# Design review of a minibinder against a DUF1330 domain protein

The target was a DUF1330 domain-containing protein from Aspergillaceae.

Target sequence: MAKWKHLLDNIPADFPEDKAVFMLNLLRFYDQAQYPKGSKHSSCSGQEAWVVRYVTEFRRLATEAGGFELAYLGLPASKIVGEDSENWDAVVLVKYPNIETFRKTLGSDDYAATAAEHRDAALQDWKLIASTQVIIQD

Starting binder: MTKEERKEVKRIIKNAKKEIKKLKKILKKAKKSKNRKKIEKEAKRAILGTMLILAFAMIKYGEEDPELNAEMEAALDELPELD

Backbone model:
């Protein structure tokens, strides 16, 4: 089943509309991508499904919706504090010019028809946390 | 692209190709090893790191230099698969 079908519902109604949005992704990949039976997609690892197949579609869609920037890319080295069951393979911070660009990217029919299946096949677990930047010097 | 940025992308591609060659050798030897599972887990992490480096460079620079973008795509295709 689609694990994250309703993710846009979790955007608060009062989320700032004119600020850059930083989307923190914590990603855990399946060893083997979990496409539905009868899928026309060839077998691959979860990490290939995400980094190659999903990112290809995401990049196209996010560019069309208003653009994005990869602000941070990390490989977790050690879990210093956290539950034993919390294991992440990658940390990705994506910057969008505003929350509407995020909505347009992930909420489009094209995303649902192309990108979403690769994401769902790739990710065993996912956390996605939206934030805006705190400007301390102002 | 500046001249410095183009040099950096070429360095990324060169390093990725080196890592791919190393990974292929490691994985070939692992087929005979009692530590096969551990070696493959470590290789999977190194493969992911190389994938992310190439993907990030392609996002940032790929439209500016289609020839280098094609080289980065080719490097992604050369990465070994674990199964």
């Amino acid at each position: 089943m689609a694990k994250w079908k309703h993710l846009l519902d979790n955007i608060p109604a009062d989320f700032p509309e004119d600020k850059a949005v930083f989307m923190l992704n914590l990603l855990r990949f399946y060893d083997q991508a979990q496409y539905p039976k009868g899928s026309k997609h060839s077998s691959c690892s979860g990490q290939e499904a995400w980094v190659v197949r999903y990112v290809t579609e995401f990049r196209r869609l996010a560019t069309e919706a208003g653009g994005f920037e990869l602000a941070y890319l990390g490989l977790p080295a050690s879990k210093i504090v956290g539950e034993d069951s919390e294991n992440w393979d990658a940390v990705v911070l994506v910057k969008y010019p505003n929350i509407e660009t995020f909505r347009k990217t992930l909420g489009s029919d094209d995303y649902a028809a192309t990108a979403a299946e690769h994401r769902d096949a790739a990710l065993q677990d996912w956390k996605l946390i939206a934030s805006t930047q705190v400007i301390i010097q102002d | 692209m500046t001249k410095e940025e183009r040099k950096e992308v070429k360095r990324i591609i060169k390093n990725a190709k080196k890592e791919i060659k190393k990974l292929k050798k490691i994985l070939k030897k692992a087929k005979k090893s009692k530590n096969r599972k551990k070696i493959e887990k470590e290789a999977k992490r190194a493969i992911l790191g190389t994938m992310l480096i190439l993907a990030f460079a392609m996002i940032k620079y790929g439209e500016e230099d289609p020839e280098l973008n094609a080289e980065m795509e080719a490097a992604l295709d050369e990465l070994p698969e674990l199964d």

All structures and outcomes here were computed by prediction, not measured in an assay.

Step 1. The binder was changed from E to A at position 19, in helix 1, and from E to Q at position 71, in helix 3. Neither glutamate had a lasting contact with the target. The modelled interaction was essentially unchanged, so the starting design remained the parent, the best design so far. The new residues also stayed clear of the target, suggesting that these charges mattered little.

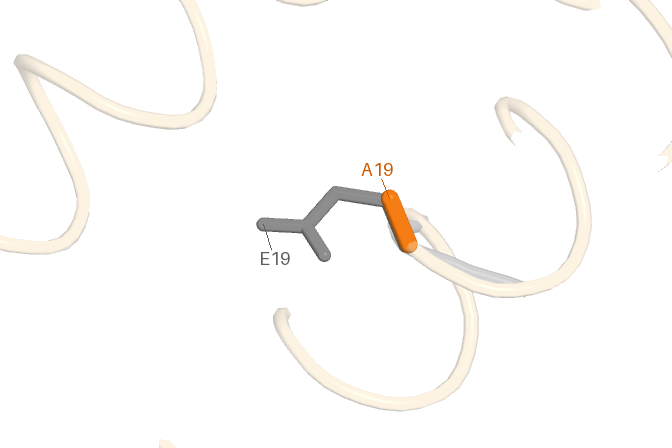
E to A at position 19, old side chain gray and new orange; target residues, blue in close-ups, are too distant to appear. The close-ups each come from a single predicted structure, whose polar contacts are dashed; a bond that most other predictions lack is treated as absent in the text.

Step 2. Helix 2 received L to S at position 48, L to F at position 52 and F to L at position 56. L48 had nestled among target F29, Q47, L75 and D89, L52 against target V51 and L73, and F56 against target L70 and L73. The modelled interaction became much weaker. The binder could no longer be placed reliably, perhaps because its hydrophobic face had changed in both shape and polarity.

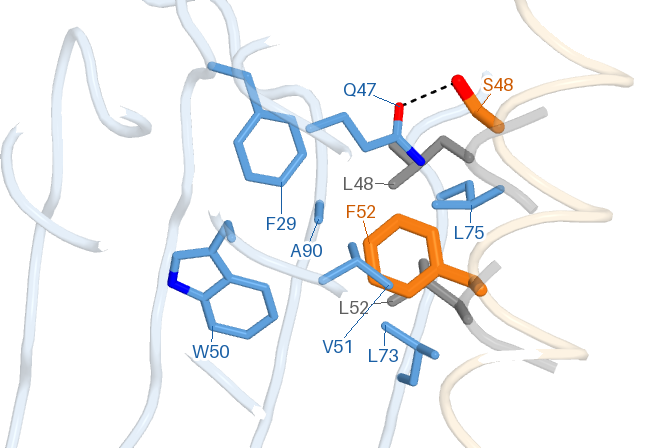
L to F at position 52 and L to S at position 48, with target F29, Q47, V51, L73 and L75.

Step 3. L to P at position 52 was paired with D to N at position 83, the binder's last residue. The leucine had rested on target V51 and L73, while the aspartate grazed target Q32. A far weaker modelled interaction followed, with no dependable binding geometry. Proline lacks a backbone amide hydrogen and probably disturbed helix 2.

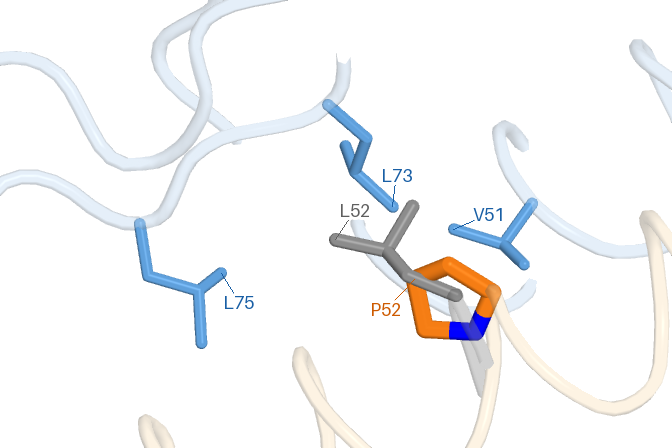
L to P at position 52, with target V51, L73 and L75.

Step 4. The substitutions were R to F at position 45 and I to M at position 47, both in helix 2. R45 had lain against target L75 and hydrogen-bonded to the backbone of target P76; I47 only brushed target Q47. The modelled interaction weakened sharply, leaving the binder's placement uncertain. A plausible cause was that phenylalanine's side chain cannot donate arginine's hydrogen bond.

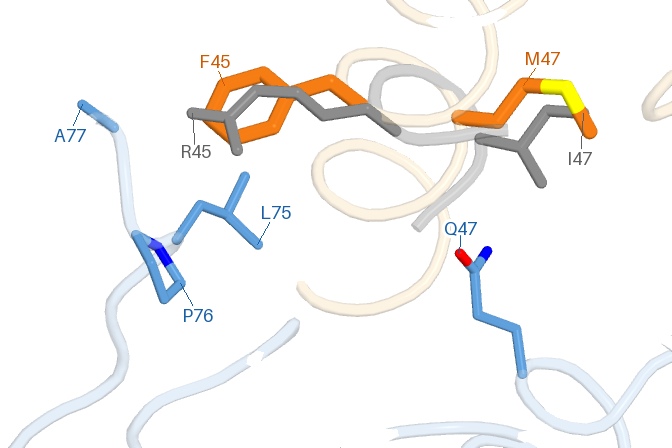
R to F at position 45 and I to M at position 47, with target Q47, L75, P76 and A77.

Step 5. Helix 2 took K to F at position 44, G to A at position 49 and M to A at position 58. K44 had formed a salt bridge with target D31 and met target Q47 through packing and a backbone hydrogen bond. G49 had skimmed target L75, and M58 shared a backbone hydrogen bond with target R59. The modelled interaction got weaker. Both backbone bonds and the Q47 packing survived, and A49 settled against target L75. The lost salt bridge may have contributed, though it was not tested alone.

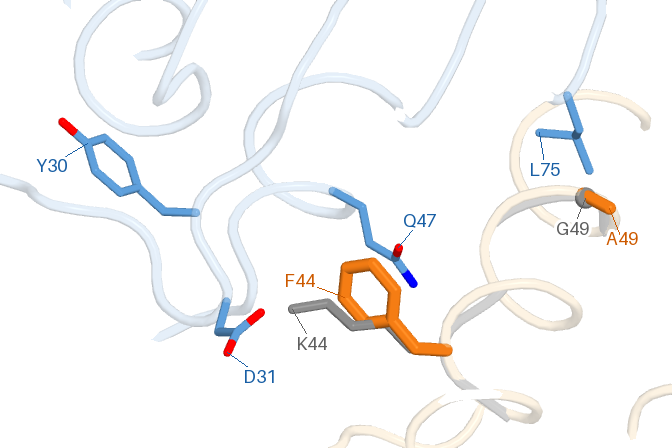
K to F at position 44 and G to A at position 49, with target D31, Q47 and L75.

Step 6. K to E at position 44 reversed the charge facing target D31, and L to R at position 48 replaced the leucine lodged among target F29, Q47, L75 and D89. The modelled interaction was much weaker. R48 kept those neighbours, adding a hydrogen bond to Q47 and a salt bridge to D89, and binder I59 reached target V55. Repulsion between binder E44 and target D31, or the cost of partly burying arginine, presumably outweighed these gains.

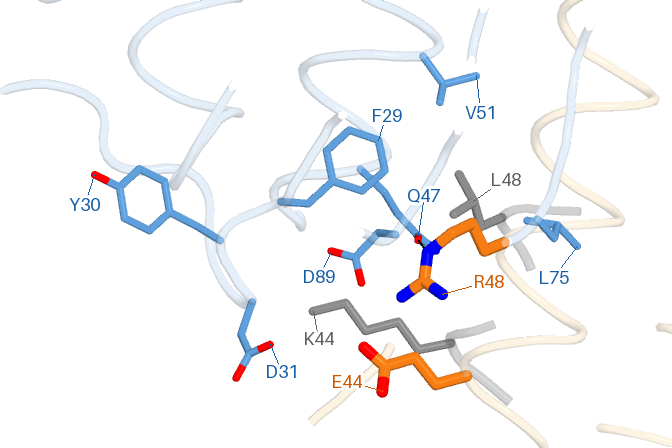
L to R at position 48 and K to E at position 44, with target F29, D31, Q47, L75 and D89.

Step 7. This step combined R to V at position 45, M to L at position 58 and L to P at position 76. R45 had engaged target L75 and P76, M58 had its backbone bond with target R59, and L76 lightly touched target V52. The modelled interaction lost much of its strength, and no reliable arrangement emerged. Either losing arginine's hydrogen bond or kinking helix 3 with proline could have been responsible.

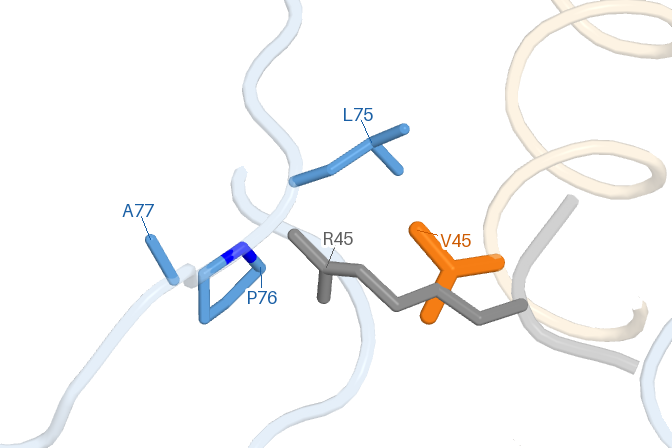
R to V at position 45, with target L75, P76 and A77.

Step 8. The binder received I to V at position 20, A to V at position 55 and E to A at position 63. I20, in helix 1, had no stable target contact; in helix 2, A55 just reached target V51 and E63 grazed target R59. The modelled interaction got stronger, and this design became the parent. Binder V55 fitted against target V51 and V55, while V20 and A63 made no persistent contact. Better filling of a hydrophobic patch was the likeliest reason, although no substitution was isolated.

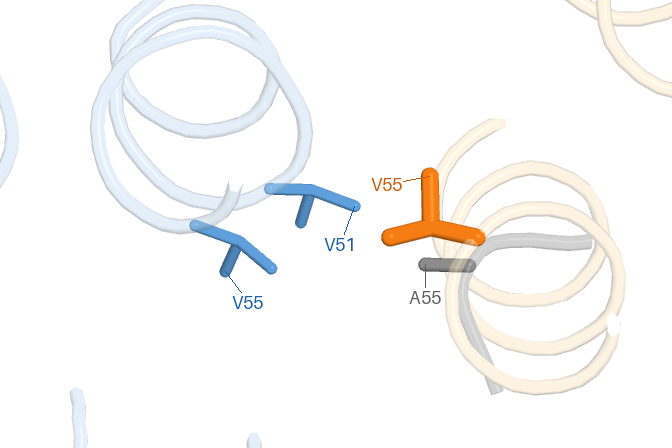
A to V at binder position 55, with target V51 and V55.

Step 9. L to E at position 52 came with V to L at position 55 and L to K at position 82. The old residues had contacted target V51 and L73, target V51 and V55, and target S45 and Q47, respectively. The result was a much weaker modelled interaction, without a trustworthy placement. Glutamate on a nonpolar surface was the leading suspect, since burying a charge is costly.

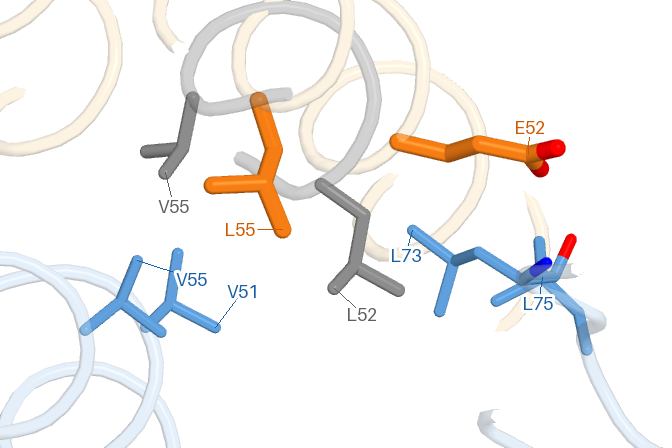
L to E at position 52 and V to L at position 55, with target V51, V55, L73 and L75.

Step 10. R to H at position 45 replaced the partner of target L75 and P76, and D to S at position 83 replaced a residue skimming target D31 and Q32. The modelled interaction weakened. H45 only brushed target L75 and P76, and S83 target Q32. Histidine was probably too short to reproduce arginine's hydrogen bond.

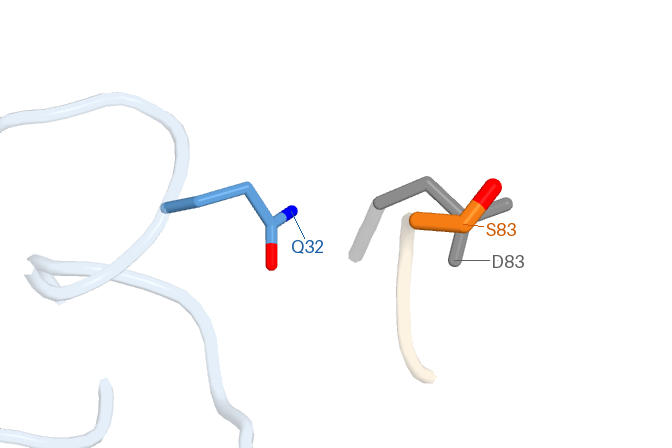
D to S at position 83, with target Q32.

Step 11. Aromatic rings entered helix 2 through L to H at position 48, L to Y at position 52 and I to W at position 59. L48 had occupied the site by target F29, L52 had covered target V51 and L73, and I59 had leaned on target R59 and F68, with a backbone hydrogen bond to R59. The modelled interaction fell steeply in strength. No binding geometry was predicted with confidence, possibly because the rigid rings crowded the interface.

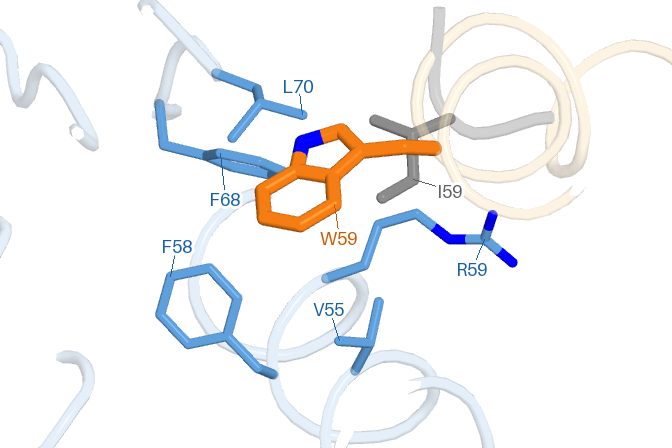
I to W at binder position 59, with target V55, F58, R59, F68 and L70.

Step 12. L to M at position 52 was joined by P to I at position 80, in helix 3. L52 had touched target V51 and L73, whereas P80 had no consistent partner. The modelled interaction grew stronger, and both substitutions passed into the new parent. M52 extended its contacts to target L75, I80 met target E48 and V52, and binder D83 hydrogen-bonded to target S45 and Q47. Meanwhile, binder K44 lost its salt bridge to target D31, and binder M51 its packing against target Q47 and E48. Methionine's flexible reach, a better-seated C-terminus, or both may have more than compensated.

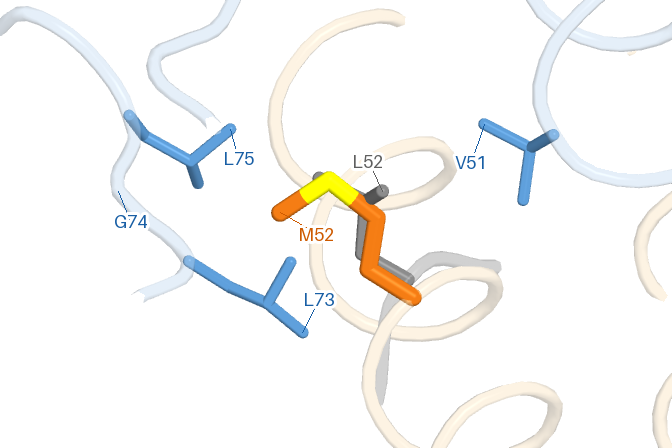
L to M at position 52, with target V51, L73, G74 and L75.

Step 13. The substitutions were R to F at position 45 and M to N at position 52. In this parent, R45 hydrogen-bonded to the backbone of target L75 and P76, and M52 spanned target V51, L73 and L75. The modelled interaction became far weaker and the binder's position uncertain. Both sites were probably mismatched, with a nonpolar ring facing backbone oxygens and a polar amide facing hydrocarbon.

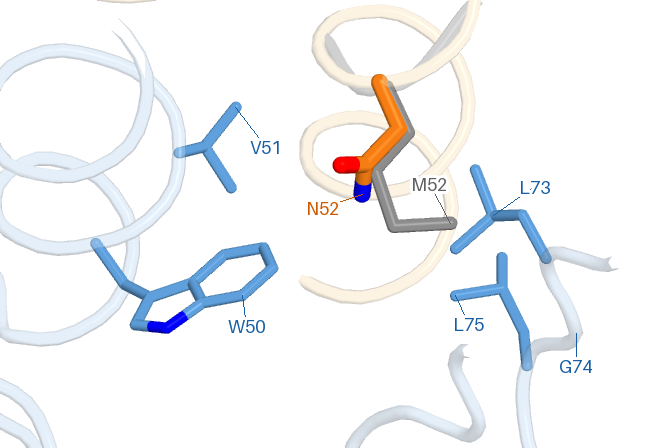
M to N at position 52, with target W50, V51, L73 and L75.

Step 14. L to N at position 48 was made alongside E to K at position 64. L48 had sat among target F29, Q47, L75 and D89; E64 had no regular target contact. The modelled interaction came out weaker. N48 retained only target F29 and Q47, and K64 stayed free. Lost hydrophobic packing was the likely cause, despite new contacts from binder K44 to target D31 and binder M51 to target E48.

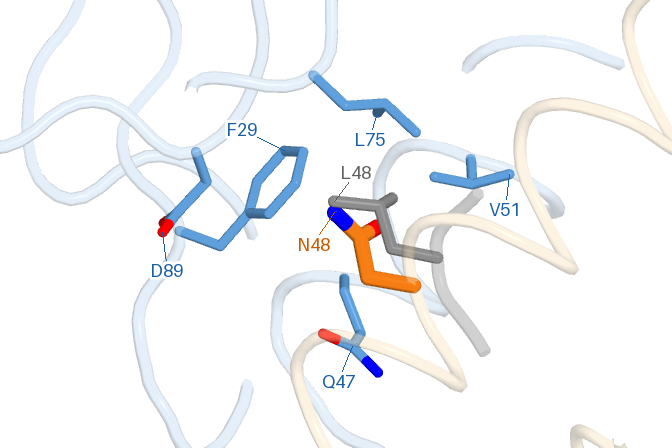
L to N at position 48, with target F29, Q47, L75 and D89.

Step 15. E to A at position 19 and L to G at position 23, both off the interface in helix 1, accompanied D to N at position 83. D83 had hydrogen-bonded to target S45 and Q47, near the like charge of target E48. The modelled interaction weakened greatly. N83 kept those bonds, so its contacts did not explain the drop. Elsewhere, binder K44 and F56 lost packing against target Q47 and L73, respectively, and binder M58 lost its bond to target R59. Glycine may have loosened the binder's fold.

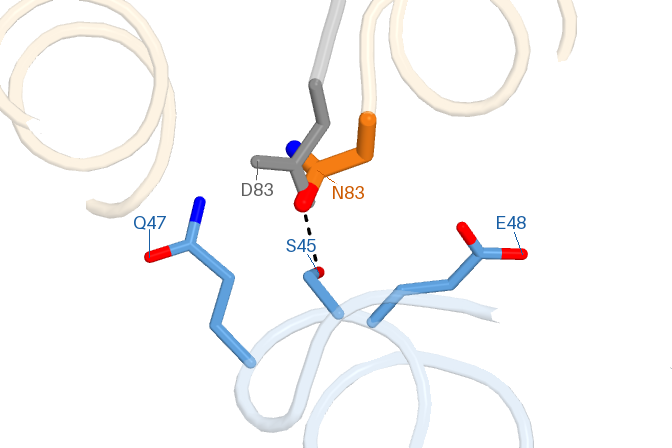
D to N at position 83, with target S45, Q47 and E48.

Step 16. R to W at position 45 replaced the hydrogen-bond donor to target L75 and P76, and M to Y at position 52 replaced the chain lying across target V51, L73 and L75. Together they made the modelled interaction much weaker, with no credible placement. Bulky rings presumably could not follow the paths of the flexible originals.

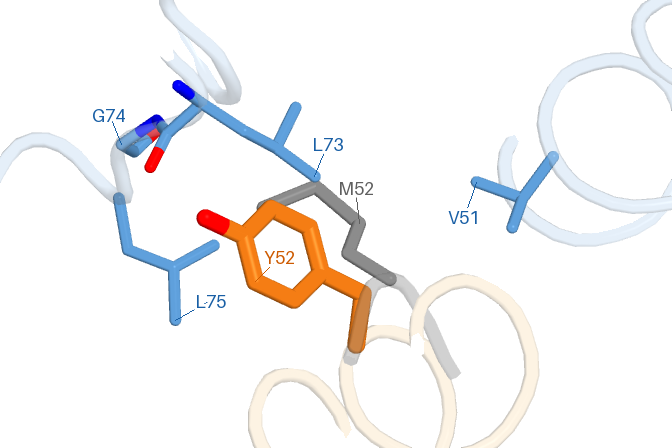
M to Y at position 52, with target V51, L73, G74 and L75.

Step 17. L to H at position 48 and D to A at position 83 altered two neighbours of target Q47. The leucine had also touched target F29, L75 and D89, and the aspartate target S45. The modelled interaction was far weaker. H48 held only target Q47, from which A83 and binder K44 both disengaged. These losses apparently outweighed gains elsewhere, such as binder M52 reaching target W50.

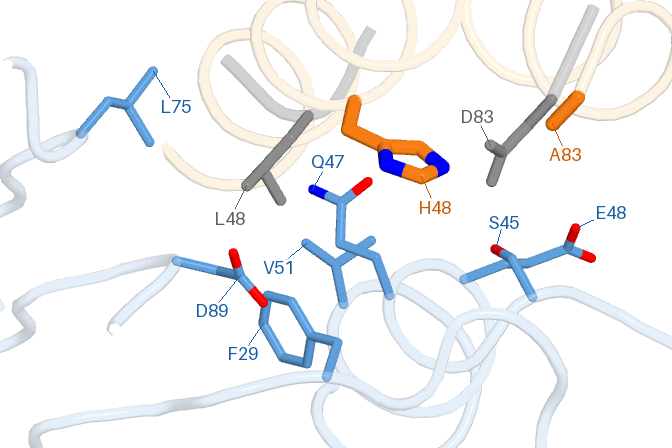
L to H at position 48 and D to A at position 83, with target F29, S45, Q47, L75 and D89.

Step 18. Helix 2 took R to Y at position 45, I to H at position 47 and I to W at position 59. R45 had bonded to target L75 and P76, I47 had grazed target Q47, and I59 had rested on target R59 and F68. The modelled interaction weakened severely. W59 added target V55 and H47 remained peripheral, but Y45 lay against target L75 without hydrogen bonds, and binder F56 left target L73. The missing arginine bonds were a likely contributor.

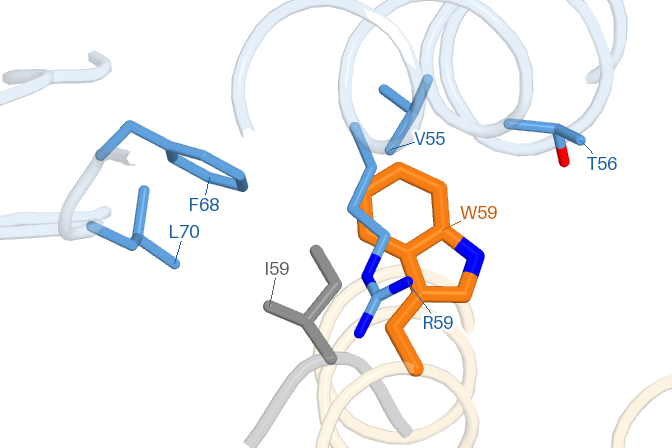
I to W at binder position 59, with target V55, R59, F68 and L70.

Step 19. L to G at position 23, off the interface, was combined with K to R at position 44 and L to N at position 48. K44 had held target Q47, and L48 target F29, Q47, L75 and D89. The modelled interaction got weaker. The binder shifted, leaving R44 without a stable partner and N48 touching only target Q47, while binder M52 and F56 met target W50. Losing the leucine anchor may have allowed the slip, though the other substitutions could have contributed.

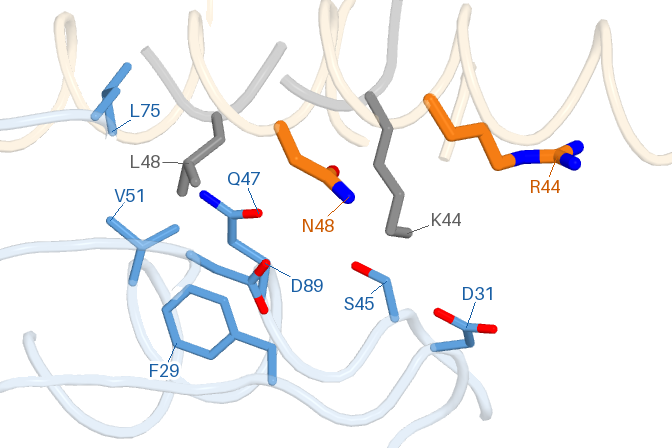
L to N at position 48 and K to R at position 44, with target F29, D31, Q47, L75 and D89.

The best design came from step 12. It carried I to V at position 20, L to M at position 52, A to V at position 55, E to A at position 63 and P to I at position 80. Its interface was confidently predicted, and its modelled interaction was far stronger than the starting design's.

Final binder: MTKEERKEVKRIIKNAKKEVKKLKKILKKAKKSKNRKKIEKEAKRAILGTMMILVFAMIKYGAEDPELNAEMEAALDELIELD

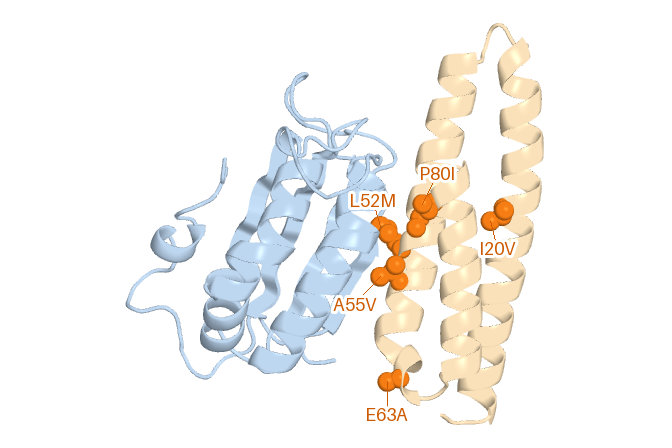
The final complex, with the target pale blue, the binder pale orange and side chains that differ from the start as orange spheres.

The predictions favored a helix laying mostly aliphatic side chains along the target's hydrophobic surface. That meant leucine at position 48 by target F29 and L75, methionine or leucine at 52 over target V51 and L73, and valine at 55 against target V51 and V55. Binder F56 and I59 extended this stripe to target L70 and F68. At the edges, the favored design had arginine at 45 bonding to the backbone of target L75 and P76, lysine at 44 against target Q47, isoleucine at 80 on target E48 and V52, and aspartate at 83 bonding to target S45 and Q47.

Because substitutions always came in groups, these individual preferences remained inferences. The predictions disfavored every design that replaced binder R45, put a polar or charged residue at 48 or 52, or put an aromatic ring at 52 or 59. They also went against designs that swapped a helical leucine for proline or glycine, even away from the interface.